Biochemist: The target is a bacterial type VII secretion system protein with an EssD-like domain, and the binder is a 63-residue minibinder.

Target sequence: MGLSDSGLHAKYRHNENGSLKSATAKIRTEDLGKGTSTNSSSRIFARNLGCEGDDAGHAIGNRLGGSGGKSNVFPQAPSVNRGEFRDFEGDVAESVKRGSNVIVRVVPQYDEGSTRPHSILYQARVDGSTESRIFLNPCSCNC

Starting design: MKEALVKMINDVLEFLVEETEAERAIARKVKEGVYTVEATVGGKIYTYLLTVDEKLNTKLEEI

The predicted pose of the binder on its target:
Amino acid sequence: MGLSDSGLHAKYRHNENGSLKSATAKIRTEDLGKGTSTNSSSRIFARNLGCEGDDAGHAIGNRLGGSGGKSNVFPQAPSVNRGEFRDFEGDVAESVKRGSNVIVRVVPQYDEGSTRPHSILYQARVDGSTESRIFLNPCSCNC
Amino acid sequence: MKEALVKMINDVLEFLVEETEAERAIARKVKEGVYTVEATVGGKIYTYLLTVDEKLNTKLEEI
């Protein structure tokens, strides 16, 4: 795992079409609250891969220390960005605050040939116990 | 559902292998929604209980 532009110990893989394949990170207490916001470059990147109404969603959440740069974003439905996905990120952050050893892995899921994920696999290992969840990423435009 | 379940179990095993550097990991069904997972790490076997609900939410715990 290498350092991201936010200092987070993160590893990113991208598909040949440029879309995010996976993001894995060890989240330390010192990473909390030190993520960076998306910028115009990462927002344009996400919109080109997804649709007009999508957010540039952090794979590794901002509050977990995740970068707002292109390496860590995917086209995310606003409802997902502000709902269940964010709530799960909050639970992970609380585990980090309590001093747990936390590793997260975020894997957007694509249909063949697509650059917009239809769902997100989110895995969190907390002190050797692992939870995995799927969050739908519904498209509200002409996907 | 069987294809999605198999994919989720494989995703769980892949994350486990990646994080523990296991030589291999295998899941065996105990009953509906419950599996044992054995990971071999440095020649030693570690055993986990994997539970999977109807929404494919999973929890993996060492036993």
């Amino acid at each position: 795992m290498g350092l991201s532009d936010s200092g987070l110990h993160a590893k990113y893989r991208h598909n040949e079409n440029g879309s995010l394949k996976s993001a894995t990170a060890k989240i330390r207490t010192e990473d909390l609250g030190k993520g960076t916001s998306t910028n115009s470059s990462s927002r344009i990147f996400a919109r080109n891969l997804g649709c007009e109404g999508d957010d540039a969603g952090h794979a590794i959440g901002n509050r977990l220390g995740g970068s707002g740069g292109k390496s860590n974003v995917f086209p995310q439905a606003p409802s997902v960005n502000r709902g269940e996905f964010r709530d799960f990120e909050g639970d992970v952050a609380e585990s980090v605050k309590r001093g747990s050893n936390v590793i997260v892995r975020v894997v957007p899921q694509y249909d063949e040939g697509s650059t917009r994920p239809h769902s997100i696999l989110y895995q969190a290992r907390v002190d050797g116990s692992t939870e995995s969840r799927i969050f739908l990423n519904p498209c509200s435009c002409n996907c | 559902m069987k294809e999605a379940l198999v994919k989720m179990i494989n995703d769980v095993l892949e994350f486990l292998v990646e994080e523990t550097e296991a030589e291999r990991a295998i899941a065996r069904k105990v009953k509906e929604g419950v599996y044992t997972v054995e990971a071999t790490v440095g020649g030693k076997i570690y055993t986990y209980l994997l539970t999977v609900d109807e929404k494919l939410n999973t929890k993996l715990e060492e036993i």

How does the binder sit?

Structural biologist: It lies against the target's strands. On binder helix 1, Phe15 rests on the target's Ile103, Arg105, Gln123, Arg125 and Thr130, while Glu14 and Glu18 form salt bridges with Arg105. Binder strand 4 pairs with the target backbone, Thr58 to Ser132 and Leu60 to Thr130. Every structure and outcome here is a prediction from a modeled interface, not a measurement.

Biochemist: In which direction does E61R push predicted binding?

Structural biologist: Nowhere much, so the starting design remains the incumbent. On strand 4, either side chain only grazes the target's Ser129, which may be why reversing the charge matters so little.

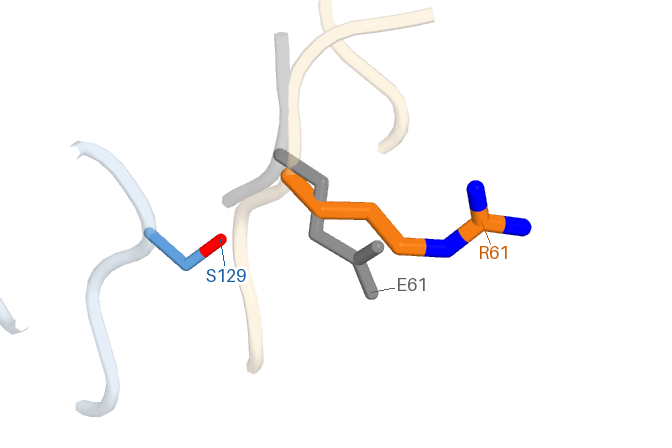
E61R beside the target's Ser129, with the old side chain gray, the new one orange and target residues blue. Dashes in these pictures mark polar contacts in a single prediction; only those that persist from model to model count as bonds in the text.

Biochemist: If we introduced K7M and E19H, should we expect improvement?

Structural biologist: No, expect a decline, so neither is kept. On helix 1, Met7 loses the lysine's hydrogen bond to the target's Gln109. His19 still lies against the target's Ile103 and Arg125 and adds a hydrogen bond to the latter. This mutant cannot tell us which replacement does the harm.

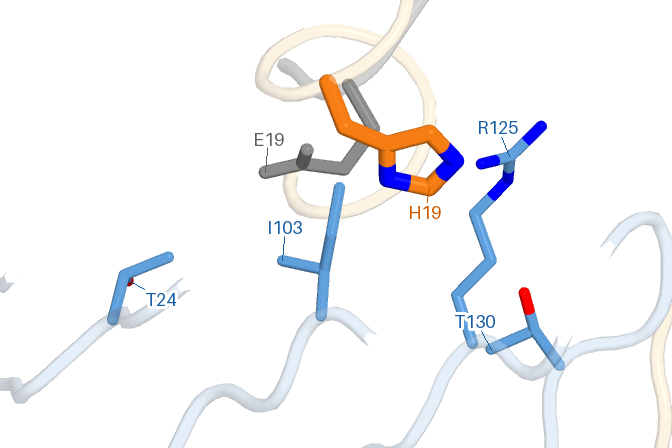
E19H with the target's Thr24, Ile103, Arg125 and Thr130.

Biochemist: Would D11E with E61H make the binder better?

Structural biologist: Probably, yes, and this becomes the incumbent. Glu11 on helix 1 keeps the aspartate's contacts with the target's Leu121 and Gln123, and its extra length brings a salt bridge to Arg105. His61 still only skims the target's Ser129. Binder Lys59 and Leu60 also settle against target Glu131 and Thr130. The salt bridge is a plausible cause, but neither replacement is isolated.

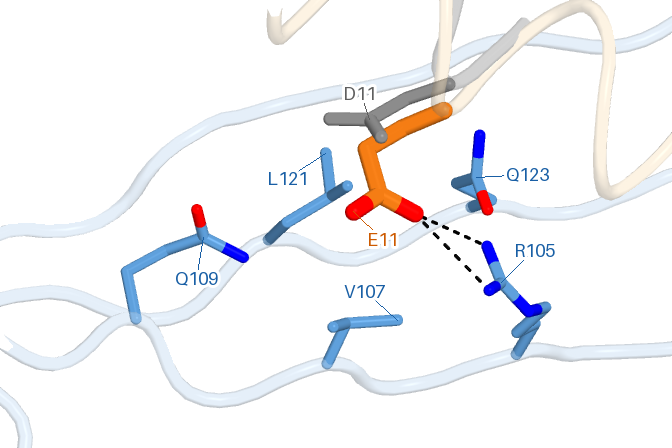
D11E with the target's Arg105, Val107, Gln109, Leu121 and Gln123.

Biochemist: Is E19S likely to strengthen binding?

Structural biologist: Yes, likely, and we carry it forward. Serine largely withdraws from the target's Ile103 and Arg125, while binder Phe15 gains contact with target Ala124, and binder Glu18 hydrogen-bonds to target Thr24. Removing the glutamate may let the helix seat better.

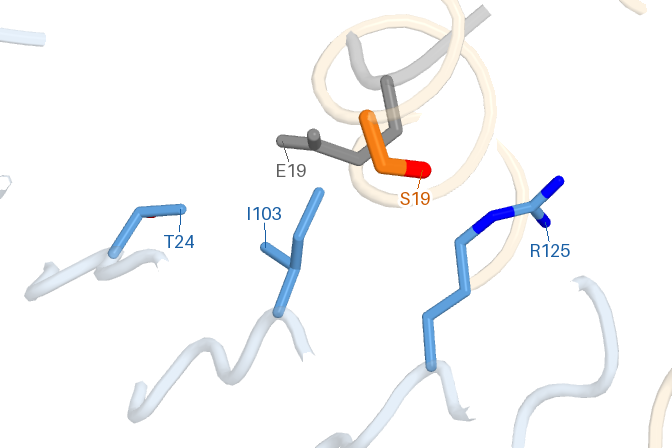
E19S with the target's Thr24, Ile103 and Arg125.

Biochemist: Which way does S19Q move predicted binding?

Structural biologist: It stays about level, so Ser19 remains. Glutamine restores packing on the target's Ile103 and Arg125, but binder Phe15 loses touch with Val104 and Ala124, and Glu18 loses its hydrogen bond to Thr24. Since glutamine is about glutamate's size, the earlier gain may owe more to removing charge than bulk.

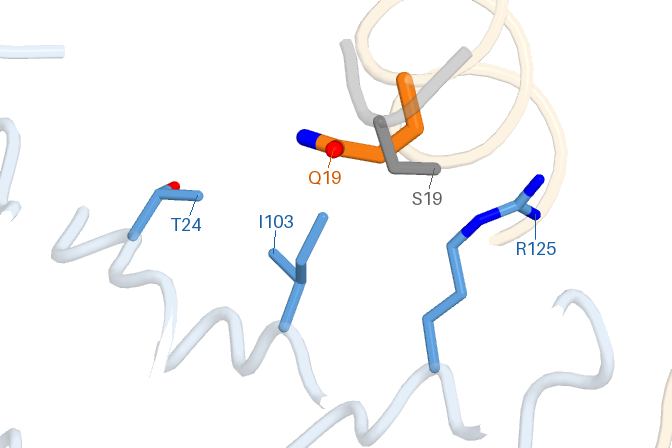
S19Q with the target's Thr24, Ile103 and Arg125.

Biochemist: If we introduced E11L and F15L, should we expect a better binder?

Structural biologist: No, expect a worse one, and the incumbent stands. Leu11 cannot form the salt bridge to the target's Arg105. Leu15 touches the target's Arg105 and Gln123 but leaves the rest of the ring's patch, and binder Glu18 comes off Thr24. Either replacement could be responsible.

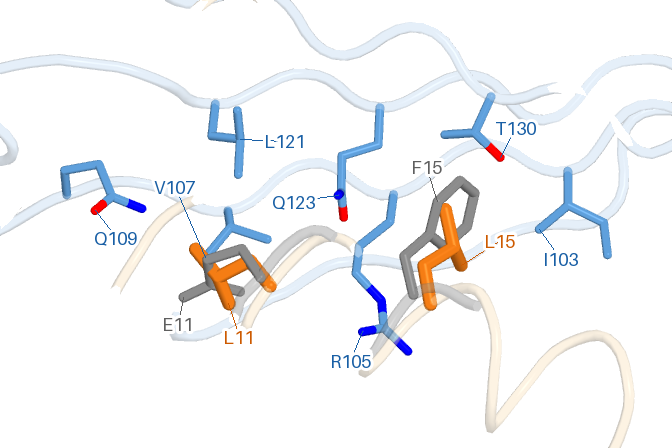
F15L and E11L with the target's Ile103, Arg105, Val107, Gln109, Leu121, Gln123 and Thr130.

Biochemist: Would N57D improve the binder?

Structural biologist: Probably not; it looks unchanged, so Asn57 stays. This strand 4 residue already leans on the target's Arg133, and aspartate adds a salt bridge there and a hydrogen bond to the Ile134 backbone. Perhaps those bonds only repay the cost of drawing a charge out of water.

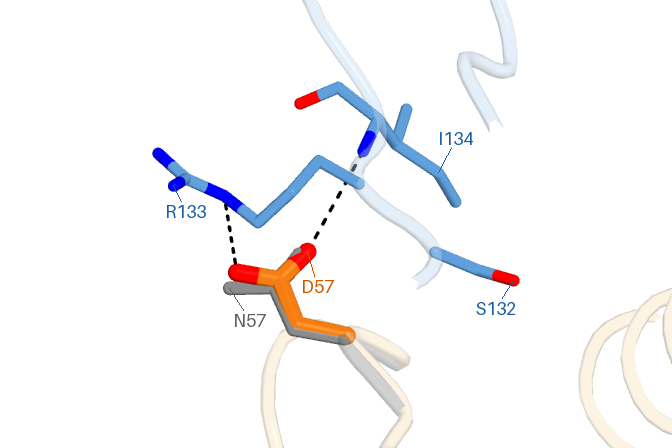
N57D with the target's Ser132, Arg133 and Ile134.

Biochemist: Is F15I likely to tighten binding?

Structural biologist: No, it probably weakens it greatly, and we keep Phe15. Isoleucine retains the target's Ile103, Arg105 and Gln123 but loses Val104, Ala124, Arg125 and Thr130. Binder Glu14 also loses its salt bridge to Arg105. Being hydrophobic seems insufficient: a short, branched side chain cannot cover what a broad, flat ring does.

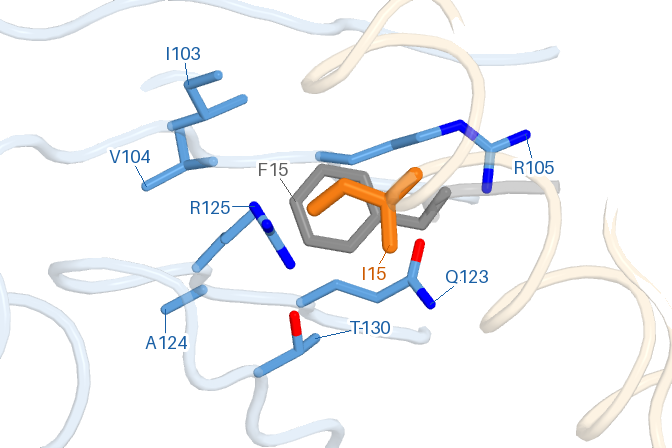
F15I with the target's Ile103, Val104, Arg105, Gln123, Ala124, Arg125 and Thr130.

Biochemist: In which direction does H61N push binding?

Structural biologist: Neither way in the prediction, so His61 stays. Asparagine turns a glancing contact with the target's Ser129 into a hydrogen bond, but water may serve that serine equally well. This position seems tolerant, which indirectly points to Glu11 in the earlier double mutant's gain.

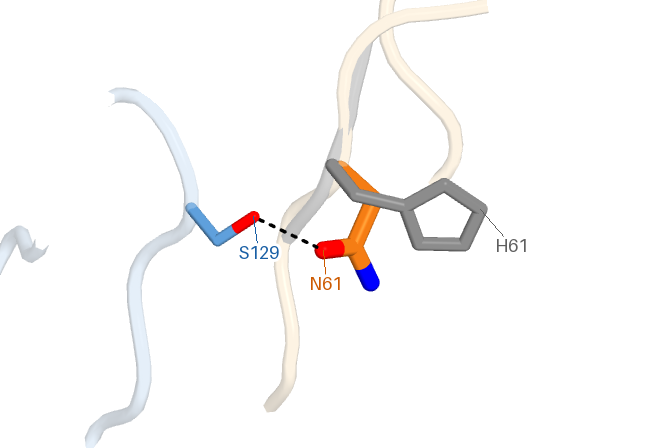
H61N beside the target's Ser129.

Biochemist: With F15N, should we expect the binder to improve?

Structural biologist: No, expect a steep decline, so it is discarded. The mutant has no reliable modeled pose, so I cannot describe new contacts. A small polar amide presumably cannot replace the ring's packing across the target's strands, which suggests that Phe15 anchors the helix.

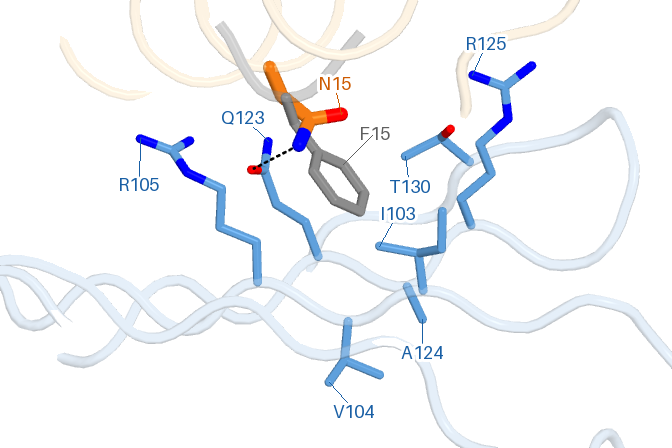
F15N with the target's Ile103, Val104, Arg105, Gln123, Ala124, Arg125 and Thr130.

Biochemist: Would K55L make the binder better?

Structural biologist: Probably not; it looks much the same, and Lys55 remains. From this binder loop, lysine and leucine alike hardly reach the target's Ile134, so the added hydrophobic surface apparently has little to bury itself against.

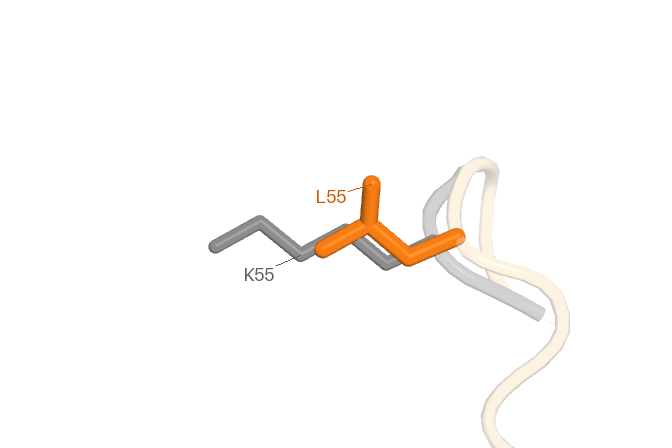
K55L, with no target residue close enough to be drawn.

Biochemist: Is S19T likely to strengthen binding?

Structural biologist: No, it is probably neutral, so serine stays. Threonine's extra methyl group brings packing against the target's Ile103 and Arg125, without evident benefit. As with glutamine, an uncharged polar residue seems acceptable here.

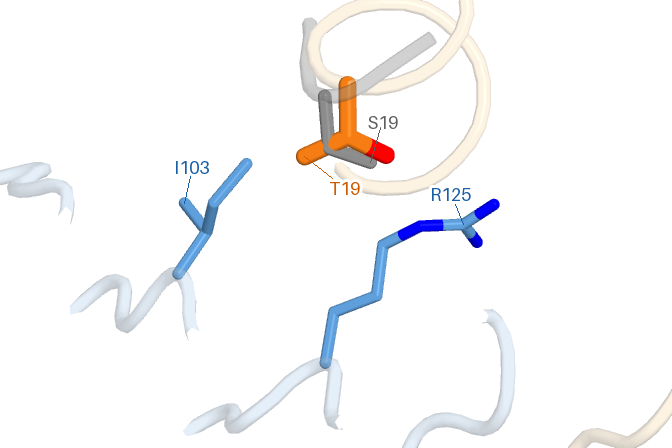
S19T with the target's Ile103 and Arg125.

Biochemist: Which way does T58S push predicted binding?

Structural biologist: Upward, making a new incumbent. Ser58 preserves strand 4's backbone pairing with the target's Ser132 but gives up the threonine's additional hydrogen bond to it. Elsewhere, binder Glu14 packs against target Arg105, though that also happens in the neutral N57D and H61N mutants. The contacts do not really explain this gain.

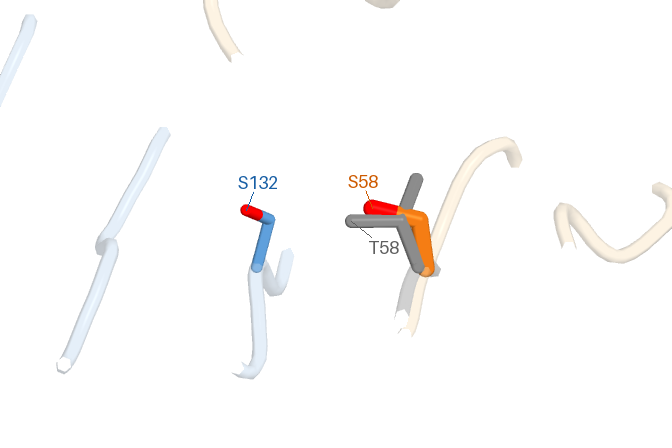
T58S beside the target's Ser132.

Biochemist: If we introduced E14D, should we expect improvement?

Structural biologist: No, expect no meaningful change, so Glu14 stays. The shorter aspartate scarcely reaches the target's Arg105, losing both packing and salt bridge. Binder Glu11 and Glu18 still pair with that arginine, which may make this partner dispensable.

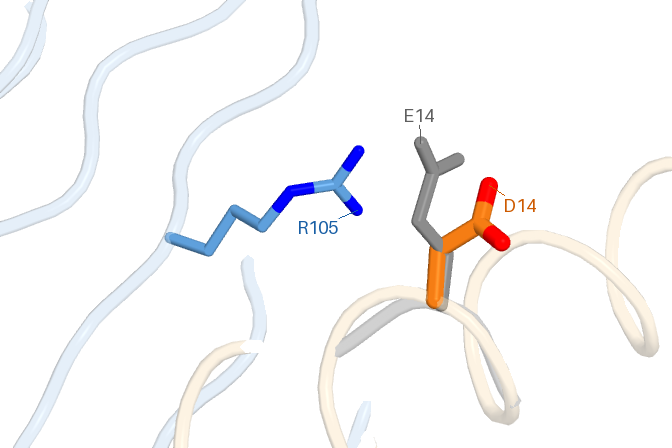
E14D beside the target's Arg105.

Biochemist: Would L60N make a better binder?

Structural biologist: Probably not; it looks worse, and Leu60 is retained. Asparagine keeps the backbone hydrogen bond to the target's Thr130 but loses leucine's packing against it. I infer that this strand position needs nonpolar contact as well as backbone pairing.

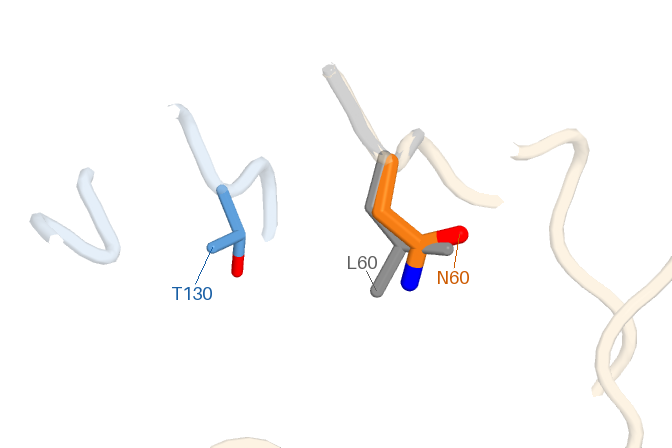
L60N beside the target's Thr130.

Biochemist: Is K7S likely to strengthen binding?

Structural biologist: No, probably neutral, so Lys7 stays. Serine gives up the hydrogen bond to the target's Gln109 and makes no lasting contact of its own. That bond therefore seems worth little, and its loss alone is unlikely to explain the decline with K7M and E19H.

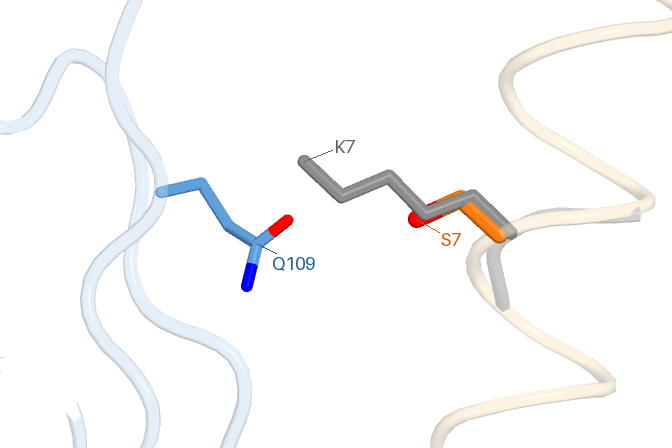
K7S beside the target's Gln109.

Biochemist: In which direction does S19D push predicted binding?

Structural biologist: Downward, so the incumbent holds. Aspartate gains packing and a salt bridge with the target's Arg125, while binder Phe15 loses Val104 and Ala124, and Lys7 loses Gln109. Similar losses are tolerated in other mutants, so they are an incomplete explanation. Both acids fare worse than serine here, suggesting that negative charge is unwelcome despite the nearby arginine.

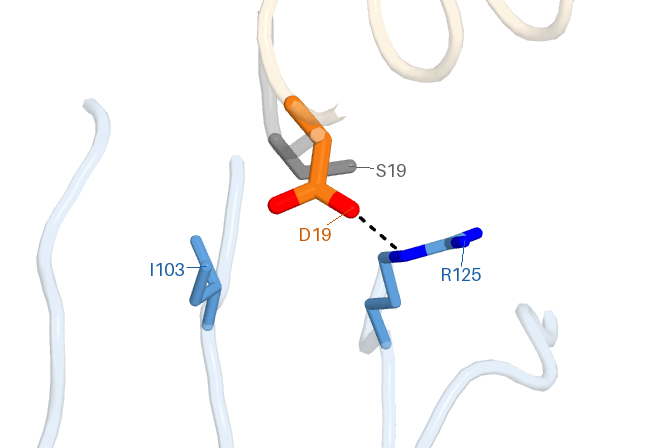
S19D with the target's Ile103 and Arg125.

Biochemist: Which design is best overall?

Structural biologist: The one carrying D11E, E19S, T58S and E61H. It is predicted to bind far better than the starting design, with a confidently modeled interface.

Final design: MKEALVKMINEVLEFLVESTEAERAIARKVKEGVYTVEATVGGKIYTYLLTVDEKLNSKLHEI

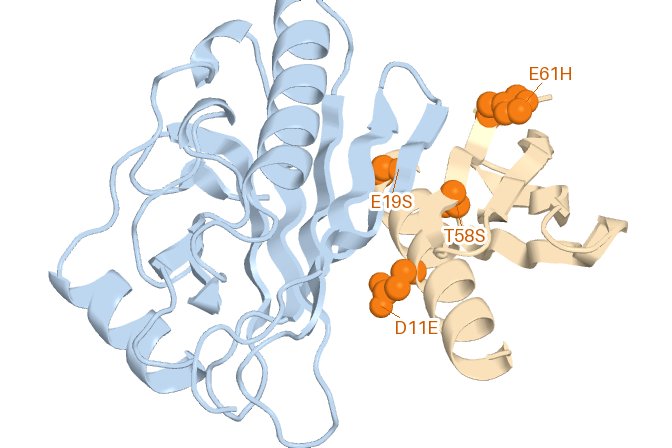
The final complex, with the target pale blue, the binder pale orange and side chains that differ from the start as orange spheres.

Biochemist: What does this target want from a binder?

Structural biologist: The predictions favor, above all, a broad aromatic ring at binder position 15, covering the target patch around Ile103, Arg105, Gln123 and Arg125. Nearby, they favor acids around the target's Arg105: Glu11 and Glu18 both reach it, though neither is tested alone, while position 14 can be shortened. Binder Met8, never varied, supplies nonpolar contact with target Leu121 and Ile134.

On strand 4, they favor backbone pairing with the target's Ser132 and Thr130, with a small serine at binder position 58 and a hydrophobic leucine at 60. Position 19 does best uncharged and polar, as serine, threonine or glutamine.

The predictions argue against a smaller or polar residue at 15, an acid at 19 and asparagine at 60. Single replacements at binder positions 7, 55, 57 and 61 change little, even when they add a hydrogen bond or salt bridge.